# Fitting a minibinder to the loops of a bacterial epimerase

The site on bacterial dTDP-4-dehydrorhamnose 3,5-epimerase posed a problem of mixed chemistry. A loop carrying tyrosines, acidic side chains and exposed backbone lay among arginines, so a binder had to accommodate aromatic rings, hydrogen-bonding groups and both signs of charge. All structures and binding effects here were computed, not measured, and may be mistaken.

Target sequence: MKGREERSIAGVYSLDLQVFGDDRGRFSEMFRNEWFPERDWGKVQVNRSHSSATILRGLHYHHRQADYWHPLSGTIRVGLYDLRRQSPTYGTGEAFDISGEDFTGLFIPPGVAHGFYSVTDLTLIYVVDSYYDGADELGVAWDDPALGLDWAIPAGTEPILSERDATNPPLAQLDEEDLP

Starting binder, 71 residues: RYNPDGLRVFDSYEEKEEYAKANYETMADEADLEDEENKENALELFKQVLKDNVDEEYREELLEIFEKFLQ

The two are predicted to dock like this:
Amino acid sequence: MKGREERSIAGVYSLDLQVFGDDRGRFSEMFRNEWFPERDWGKVQVNRSHSSATILRGLHYHHRQADYWHPLSGTIRVGLYDLRRQSPTYGTGEAFDISGEDFTGLFIPPGVAHGFYSVTDLTLIYVVDSYYDGADELGVAWDDPALGLDWAIPAGTEPILSERDATNPPLAQLDEEDLP
Amino acid sequence: RYNPDGLRVFDSYEEKEEYAKANYETMADEADLEDEENKENALELFKQVLKDNVDEEYREELLEIFEKFLQ
Repeated sequence: MKGREERSIAGVYSLDLQVFGDDRGRFSEMFRNEWFPERDWGKVQVNRSHSSATILRGLHYHHRQADYWHPLSGTIRVGLYDLRRQSPTYGTGEAFDISGEDFTGLFIPPGVAHGFYSVTDLTLIYVVDSYYDGADELGVAWDDPALGLDWAIPAGTEPILSERDATNPPLAQLDEEDLP
Repeated sequence: RYNPDGLRVFDSYEEKEEYAKANYETMADEADLEDEENKENALELFKQVLKDNVDEEYREELLEIFEKFLQ
């Protein structure tokens, strides 16, 4: 890893990965525990997903799980919103692109709502610090104007979402017990 | 809630139903669960979720509840 930078949301990091290569190809380490000294990863699970272009997933957040995202191929538009009421950046929203050609990772702590729009066909690696537990995944409406997210979806394009992601509650309607 | 080993425990049928439903919903978010192969895969995944996250006392009942969501 060449370095990491904290984004506008506290505890969210962009990682610049080290890339070695020649005419035969390239090598890059994607993840190491020690890149996150503030985090005990415990049980690590690595997931691989594939999406067609124009898919939108999220926004999701967790009470316990951290996420580390690494696009292998394709481009995503990331959407983030800080739901952590005790955070110095509570209520901050941010959207930006990541491409597999950038060799970057994105670390997302618990309590930060996160999602993506697939700009292209996409292969994404998720590294998480707990084994799968669907009860630790909550949702907030991806398109709630109160979040202030610019998804940059082209006019005339309708994103394809699951029924759940299309019907998540807006920010103002989240139950108190579900908030970070 | 969690026991001293870090495994989930439940106080009511309603809490168990909510847990099974949450797992069903997140799996349905990833795959069309009307497809029979996807149903089989979801069932196997939930068995693993129970083994990893849930106190042994509750696993059989949670599995039965989850199977109802798959029907």

The binder's first two helices met the target loop from Tyr131 to Glu137, while its N-terminal loop reached the target's Arg64. Each trial mutated the incumbent, the best design up to that point.

## Trial 1: D29S+Q48S

D29S+Q48S ranked better than the starting design and became the incumbent. In helix 1, the binder's Asp29 had formed a salt bridge with target Arg164 and a hydrogen bond with Ser162, but lay near the acidic Glu137 and Asp165. Neutral Ser29 rested against Arg164 and hydrogen-bonded to it, plausibly keeping a partner while escaping repulsion.

Elsewhere, binder Thr26 gained a hydrogen bond to Arg164, and binder Glu30 came near the like-charged Glu137. Position 48 in helix 2 had no lasting target contact in either form, although its contribution was not tested separately.

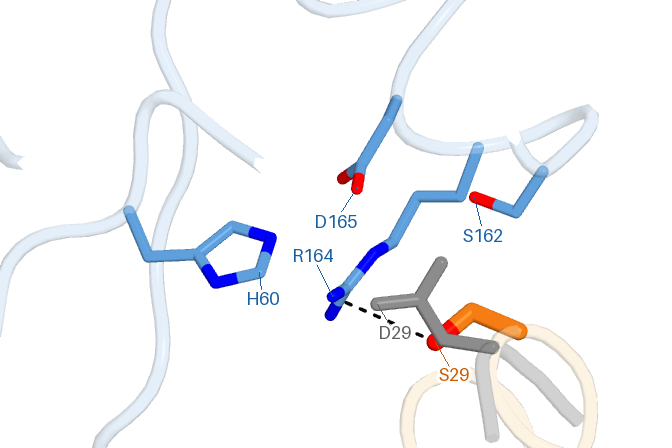
D29S beside target Ser162, Arg164 and Asp165, with the old side chain gray, the new one orange and target residues blue. These views use one predicted model apiece and draw its polar contacts as dashes; the discussion ignores those that don't recur across predictions.

## Trial 2: V49T

Predicted affinity rose with V49T, which was carried forward. Val49 in the binder's helix 2 had leaned against target Tyr132. Threonine has nearly the same shape but swaps a methyl for a hydroxyl, and it hydrogen-bonded to the Tyr132 backbone while touching Asp133. The gain probably came from giving exposed backbone a polar partner without adding bulk.

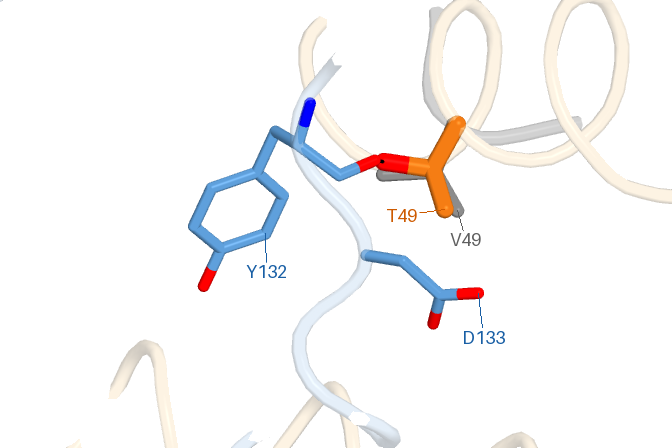
V49T with target Tyr132 and Asp133.

## Trial 3: R8K+D52N

R8K+D52N ranked far worse and was discarded. Arg8, in the binder's N-terminal loop, had formed a salt bridge with target Asp133, despite lying near the positive Arg64. Lys8 kept the charge but held no consistent contact, perhaps because it lacked arginine's reach and broad guanidinium group. In helix 2, Asn52 lay against target Tyr131 as Asp52 had, and binder Asn23 gained a hydrogen bond to Asp133. The lost salt bridge was the likelier cause, though removing the charge at 52 may also have mattered.

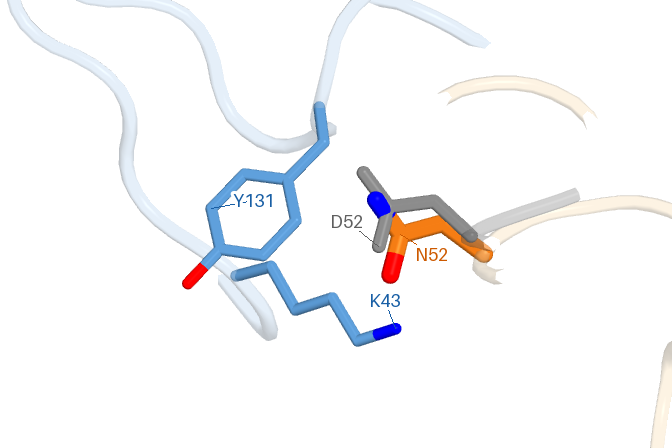
D52N with target Lys43 and Tyr131.

## Trial 4: N23M

N23M was expected to be a much weaker binder, so the incumbent stayed. Asn23 in helix 1 had sat against target Gly134 and hydrogen-bonded to its backbone. Methionine spread across target residues Tyr132 to Ala135 but could not replace that bond. The binder's Tyr19, Thr26 and Met27 also lost their packing against Asp133, Glu137 and Tyr132, respectively. Glycine leaves its backbone accessible, and a short amide apparently suited that surface better than a long nonpolar chain.

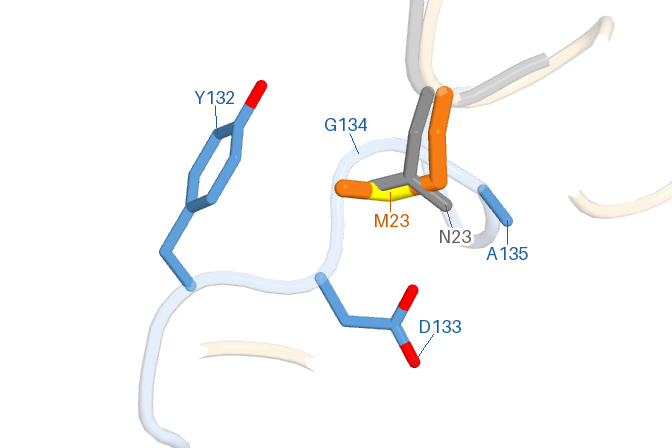
N23M with target Tyr132, Asp133, Gly134 and Ala135.

## Trial 5: T49F

With T49F, predicted affinity fell sharply, and the mutation was rejected. The complex could no longer be modelled with confidence, leaving no new contacts to interpret. Phenylalanine removed the hydroxyl that had bonded to the target's Tyr132 backbone, and its ring may have been too large for the space beside Asp133.

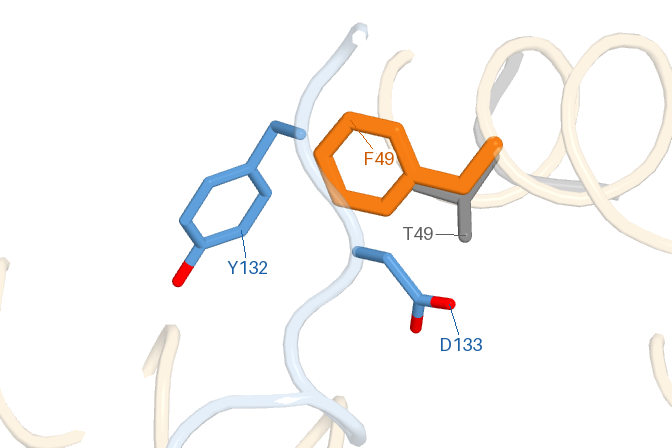
T49F with target Tyr132 and Asp133.

## Trial 6: N23I+E30M

The pair N23I+E30M ranked far below the incumbent and was dropped. No reliable binding arrangement emerged. Isoleucine could not supply Asn23's hydrogen bond to the target's Gly134 backbone. Methionine, further along helix 1, removed the charge that Glu30 had placed near target Glu137, but any relief from repulsion was evidently insufficient.

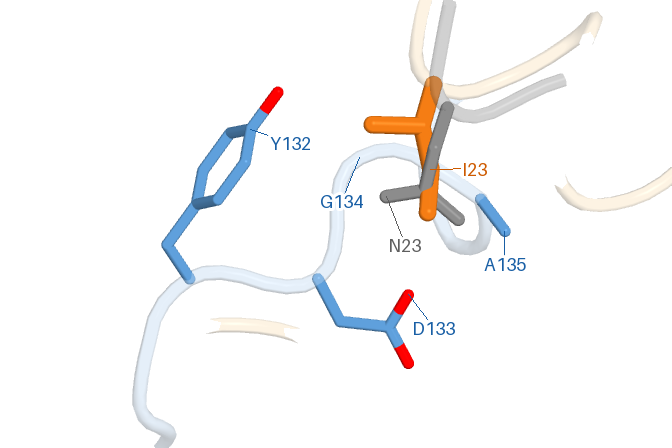
N23I with the target loop from Tyr132 to Ala135.

## Trial 7: E61I

E61I left predicted affinity essentially unchanged, and the incumbent was retained. Position 61 lay in the binder's helix 3, where neither glutamate nor isoleucine steadily touched the target. That probably explained why so large a change in chemistry mattered so little.

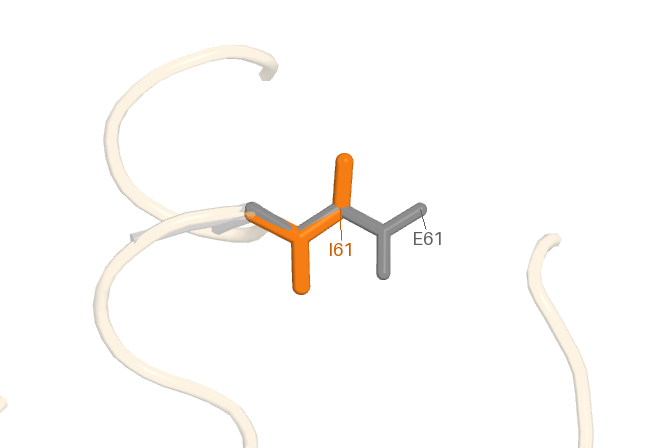
E61I, with no target residue close enough to be drawn.

## Trial 8: R8W+L45E

A far weaker binder was predicted for R8W+L45E, which was set aside. Its placement on the target was uncertain, but both mutations removed a sensible pairing. Tryptophan could not reproduce Arg8's salt bridge to target Asp133. In helix 2, glutamate put a charge where Leu45 had offered a nonpolar surface to target Tyr132. Either could have been responsible.

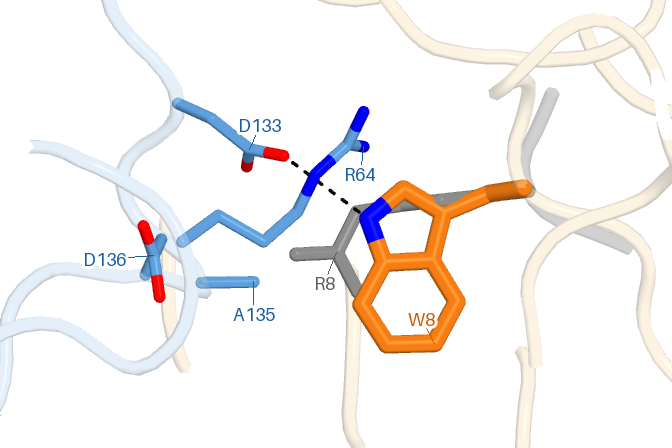
R8W with target Arg64, Asp133, Ala135 and Asp136.

## Trial 9: E30D+L62A

E30D+L62A ranked better and took over as the incumbent. The binder's Glu30 had formed a salt bridge with target Arg57 in the starting design, but in the incumbent it was left with an unfavorable neighbor, target Glu137. Aspartate, shorter by one methylene, paired with Arg57 and avoided that like-charge approach. Better placement of the same charge was a plausible explanation. Position 62 in helix 3 stayed out of regular contact with the target, although an indirect effect of Ala62 could not be excluded.

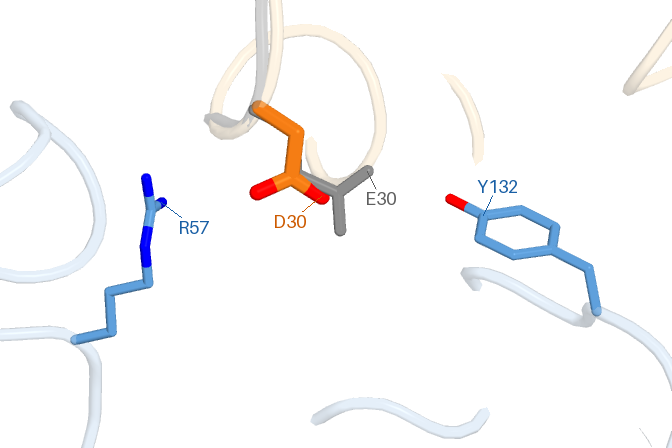
E30D with target Arg57 and Tyr132.

## Trial 10: N23D+D30P

Predicted affinity dropped steeply for N23D+D30P, and neither mutation was kept. The modelled complex was too uncertain to read. Aspartate resembles Asn23 in size, but it lacks the amide hydrogen-bond donor and would bring negative charge to the acidic loop around target Gly134. Proline eliminated the side chain that paired with target Arg57 and may also have distorted helix 1.

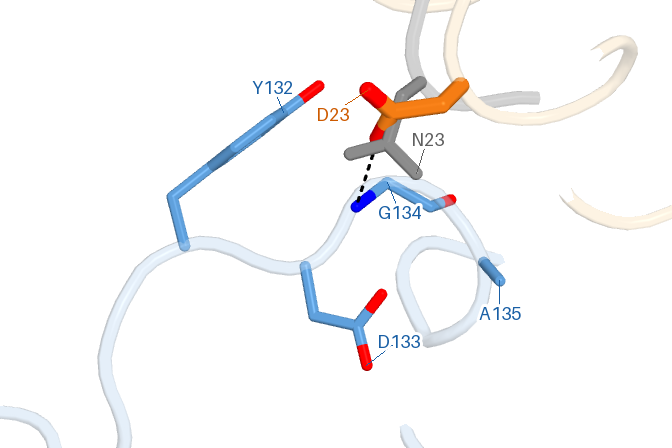
N23D with target Tyr132, Asp133, Gly134 and Ala135.

## Trial 11: L45F+T49I

L45F+T49I ranked much worse, leaving the incumbent in place. Both new helix 2 side chains touched target Tyr132, but Ile49 could not make threonine's hydrogen bond to its backbone. Helix 1 suffered too: Thr26 lost contact with target Glu137, Met27 with Tyr132, and Ser29 no longer hydrogen-bonded to Arg164. Added bulk at either position may have shifted the binder, so that filling space near one ring cost contacts elsewhere.

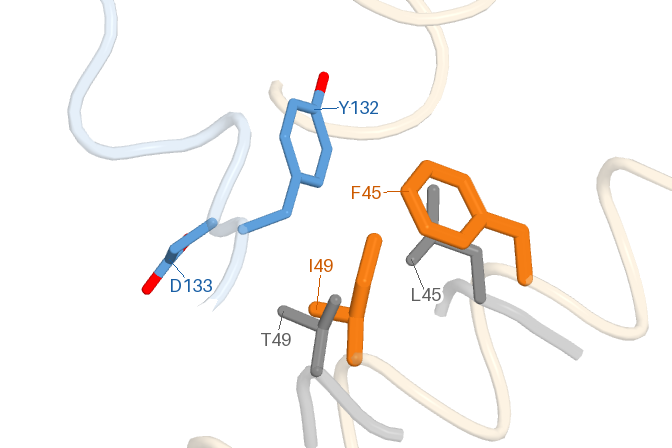
L45F and T49I with target Tyr132 and Asp133.

## Trial 12: S29D+N53G

The S29D+N53G variant was expected to bind far more weakly and was not adopted. Restoring Asp29 exchanged the hydrogen bond to target Arg164 for one to Ser162 and put a negative charge beside Asp165 again. At position 53 in helix 2, glycine gave up asparagine's hydrogen bond to the target's Tyr132 backbone and its contact with Asp133.

Binder Tyr19 also let go of Asp133, and Thr26 of Glu137. A new salt bridge between binder Asp52 and target Lys43 did not compensate for these combined changes.

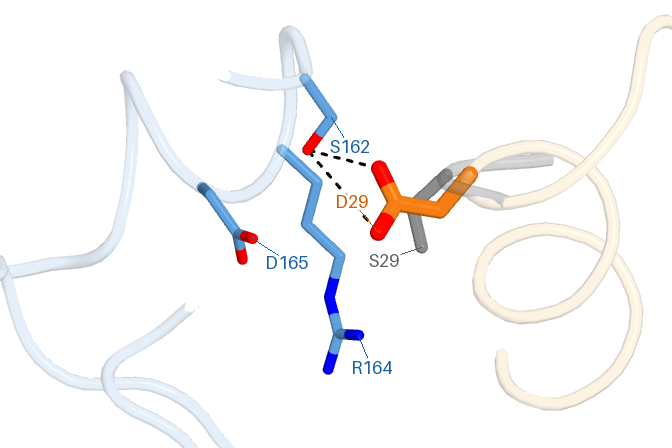
S29D with target Ser162, Arg164 and Asp165.

## Trial 13: N23H+D30A

N23H+D30A fell far down the ranking and was rejected. No trustworthy model of the complex was obtained. Histidine can form hydrogen bonds, but its ring may not have matched the geometry of Asn23 against target Gly134. Alanine simultaneously removed the salt bridge to target Arg57, so the two effects could not be separated.

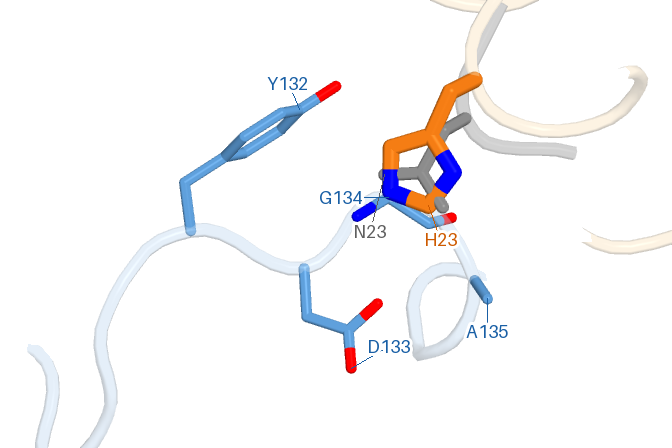
N23H with the target loop from Tyr132 to Ala135.

## Trial 14: Y2I+D52P

Y2I+D52P lowered predicted affinity greatly, and the incumbent stood. Tyr2, in the binder's N-terminal loop, had both lain against target Arg64 and hydrogen-bonded to it, whereas Ile2 only grazed it. The binder's Arg8 also came near that positive residue again. Pro52 kept contact with target Tyr131 and gained a hydrogen bond from its backbone to Lys43. Losing the tyrosine, straining helix 2 with proline, or both could have outweighed that addition.

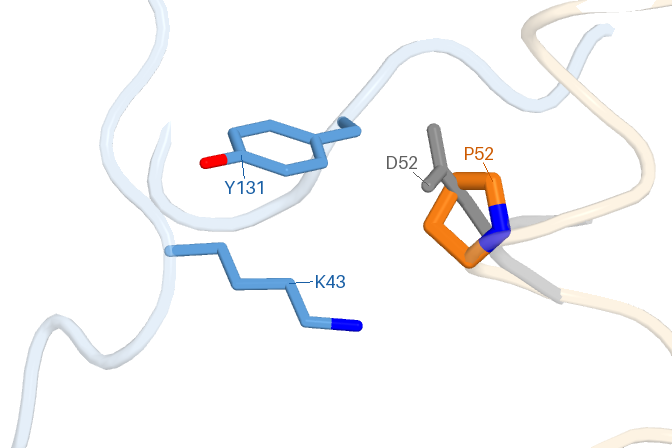
D52P with target Lys43 and Tyr131.

## Trial 15: Y2Q+N53T

Y2Q+N53T also ranked far worse and went no further. Although polar, Gln2 scarcely reached target Arg64, suggesting that tyrosine's flat ring mattered as well as its hydroxyl. The shorter Thr53 lost asparagine's hydrogen bond to the target's Tyr132 backbone and merely brushed Arg64, Tyr132 and Asp133. Binder Thr49 regained contact with Asp133, while Arg8 again approached the like-charged Arg64. Either weakened anchor could have driven the result.

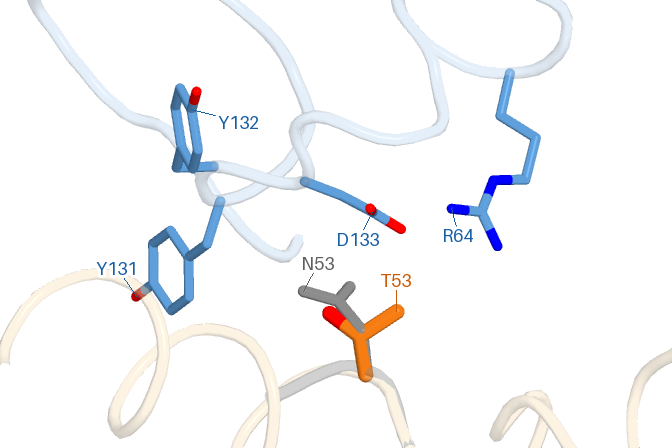
N53T with target Arg64, Tyr131, Tyr132 and Asp133.

## Trial 16: N23W+M27L

For N23W+M27L, predicted affinity fell a long way, and the pair was discarded. The binder had no dependable modelled position. Tryptophan put a bulky ring system where Asn23 had fitted against the target's Gly134 backbone, making crowding plausible. One helical turn away, leucine replaced the Met27 that had rested on target Tyr132.

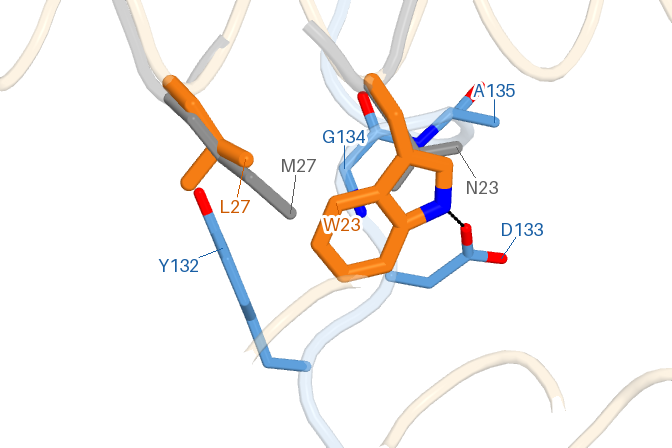
N23W and M27L with target Tyr132, Asp133, Gly134 and Ala135.

## Trial 17: M27L

On its own, M27L ranked worse and was not kept. Leucine still touched target Tyr132, so the contacts did not explain the decline, though flexible methionine may have fitted the ring better. The milder loss suggested that Trp23 had added substantial damage in the preceding trial.

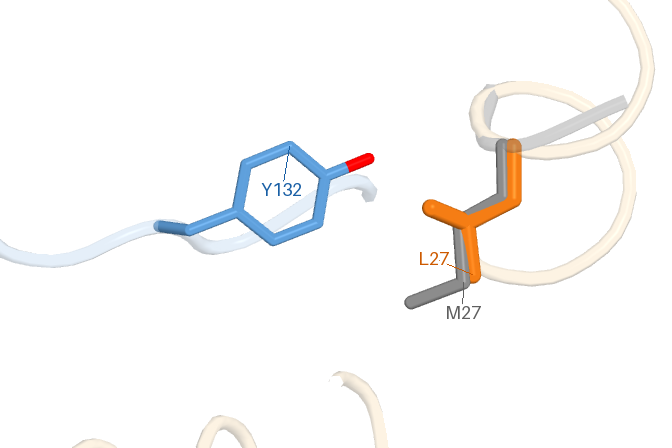
M27L with target Tyr132.

## The final design

The best design was the incumbent from trial 9, carrying D29S+E30D+Q48S+V49T+L62A. It ranked far better than the start, and its interface was predicted with confidence.

Final sequence: RYNPDGLRVFDSYEEKEEYAKANYETMASDADLEDEENKENALELFKSTLKDNVDEEYREEALEIFEKFLQ

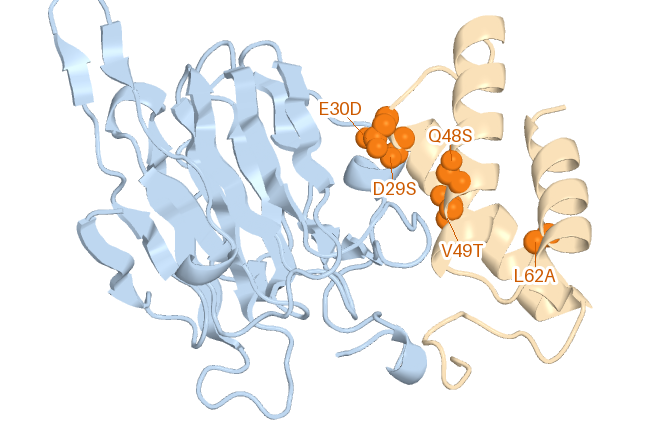
The final complex, with the target pale blue, the binder pale orange and side chains that differ from the start as orange spheres.

## What this target wants from a binder

The predictions favored compact polar side chains facing the target's loop backbone: Asn23 at Gly134, and Thr49 and Asn53 at Tyr132. Single mutations supported positions 23 and 49 most directly. Around them, the binder's Met27 and Leu45 supplied nonpolar contact with Tyr132, and Asp52 lay against Tyr131. Binder Tyr19, Ala22 and Thr26 covered the loop from Asp133 to Glu137, but were never varied.

At the edges, the favored designs paired binder Arg8 with Asp133, Asp30 with Arg57, and Tyr2 with Arg64. They also offered neutral Ser29 to Arg164, whose surroundings were acidic. These preferences were less certain because they came from combined mutations.

The predictions argued against bulky or nonpolar replacements at binder positions 23 and 49, and more tentatively against acids close to target Glu137 or Asp165 and prolines in the contacting helices. Extra contact was a poor trade when it cost a well-placed hydrogen bond to the target's backbone.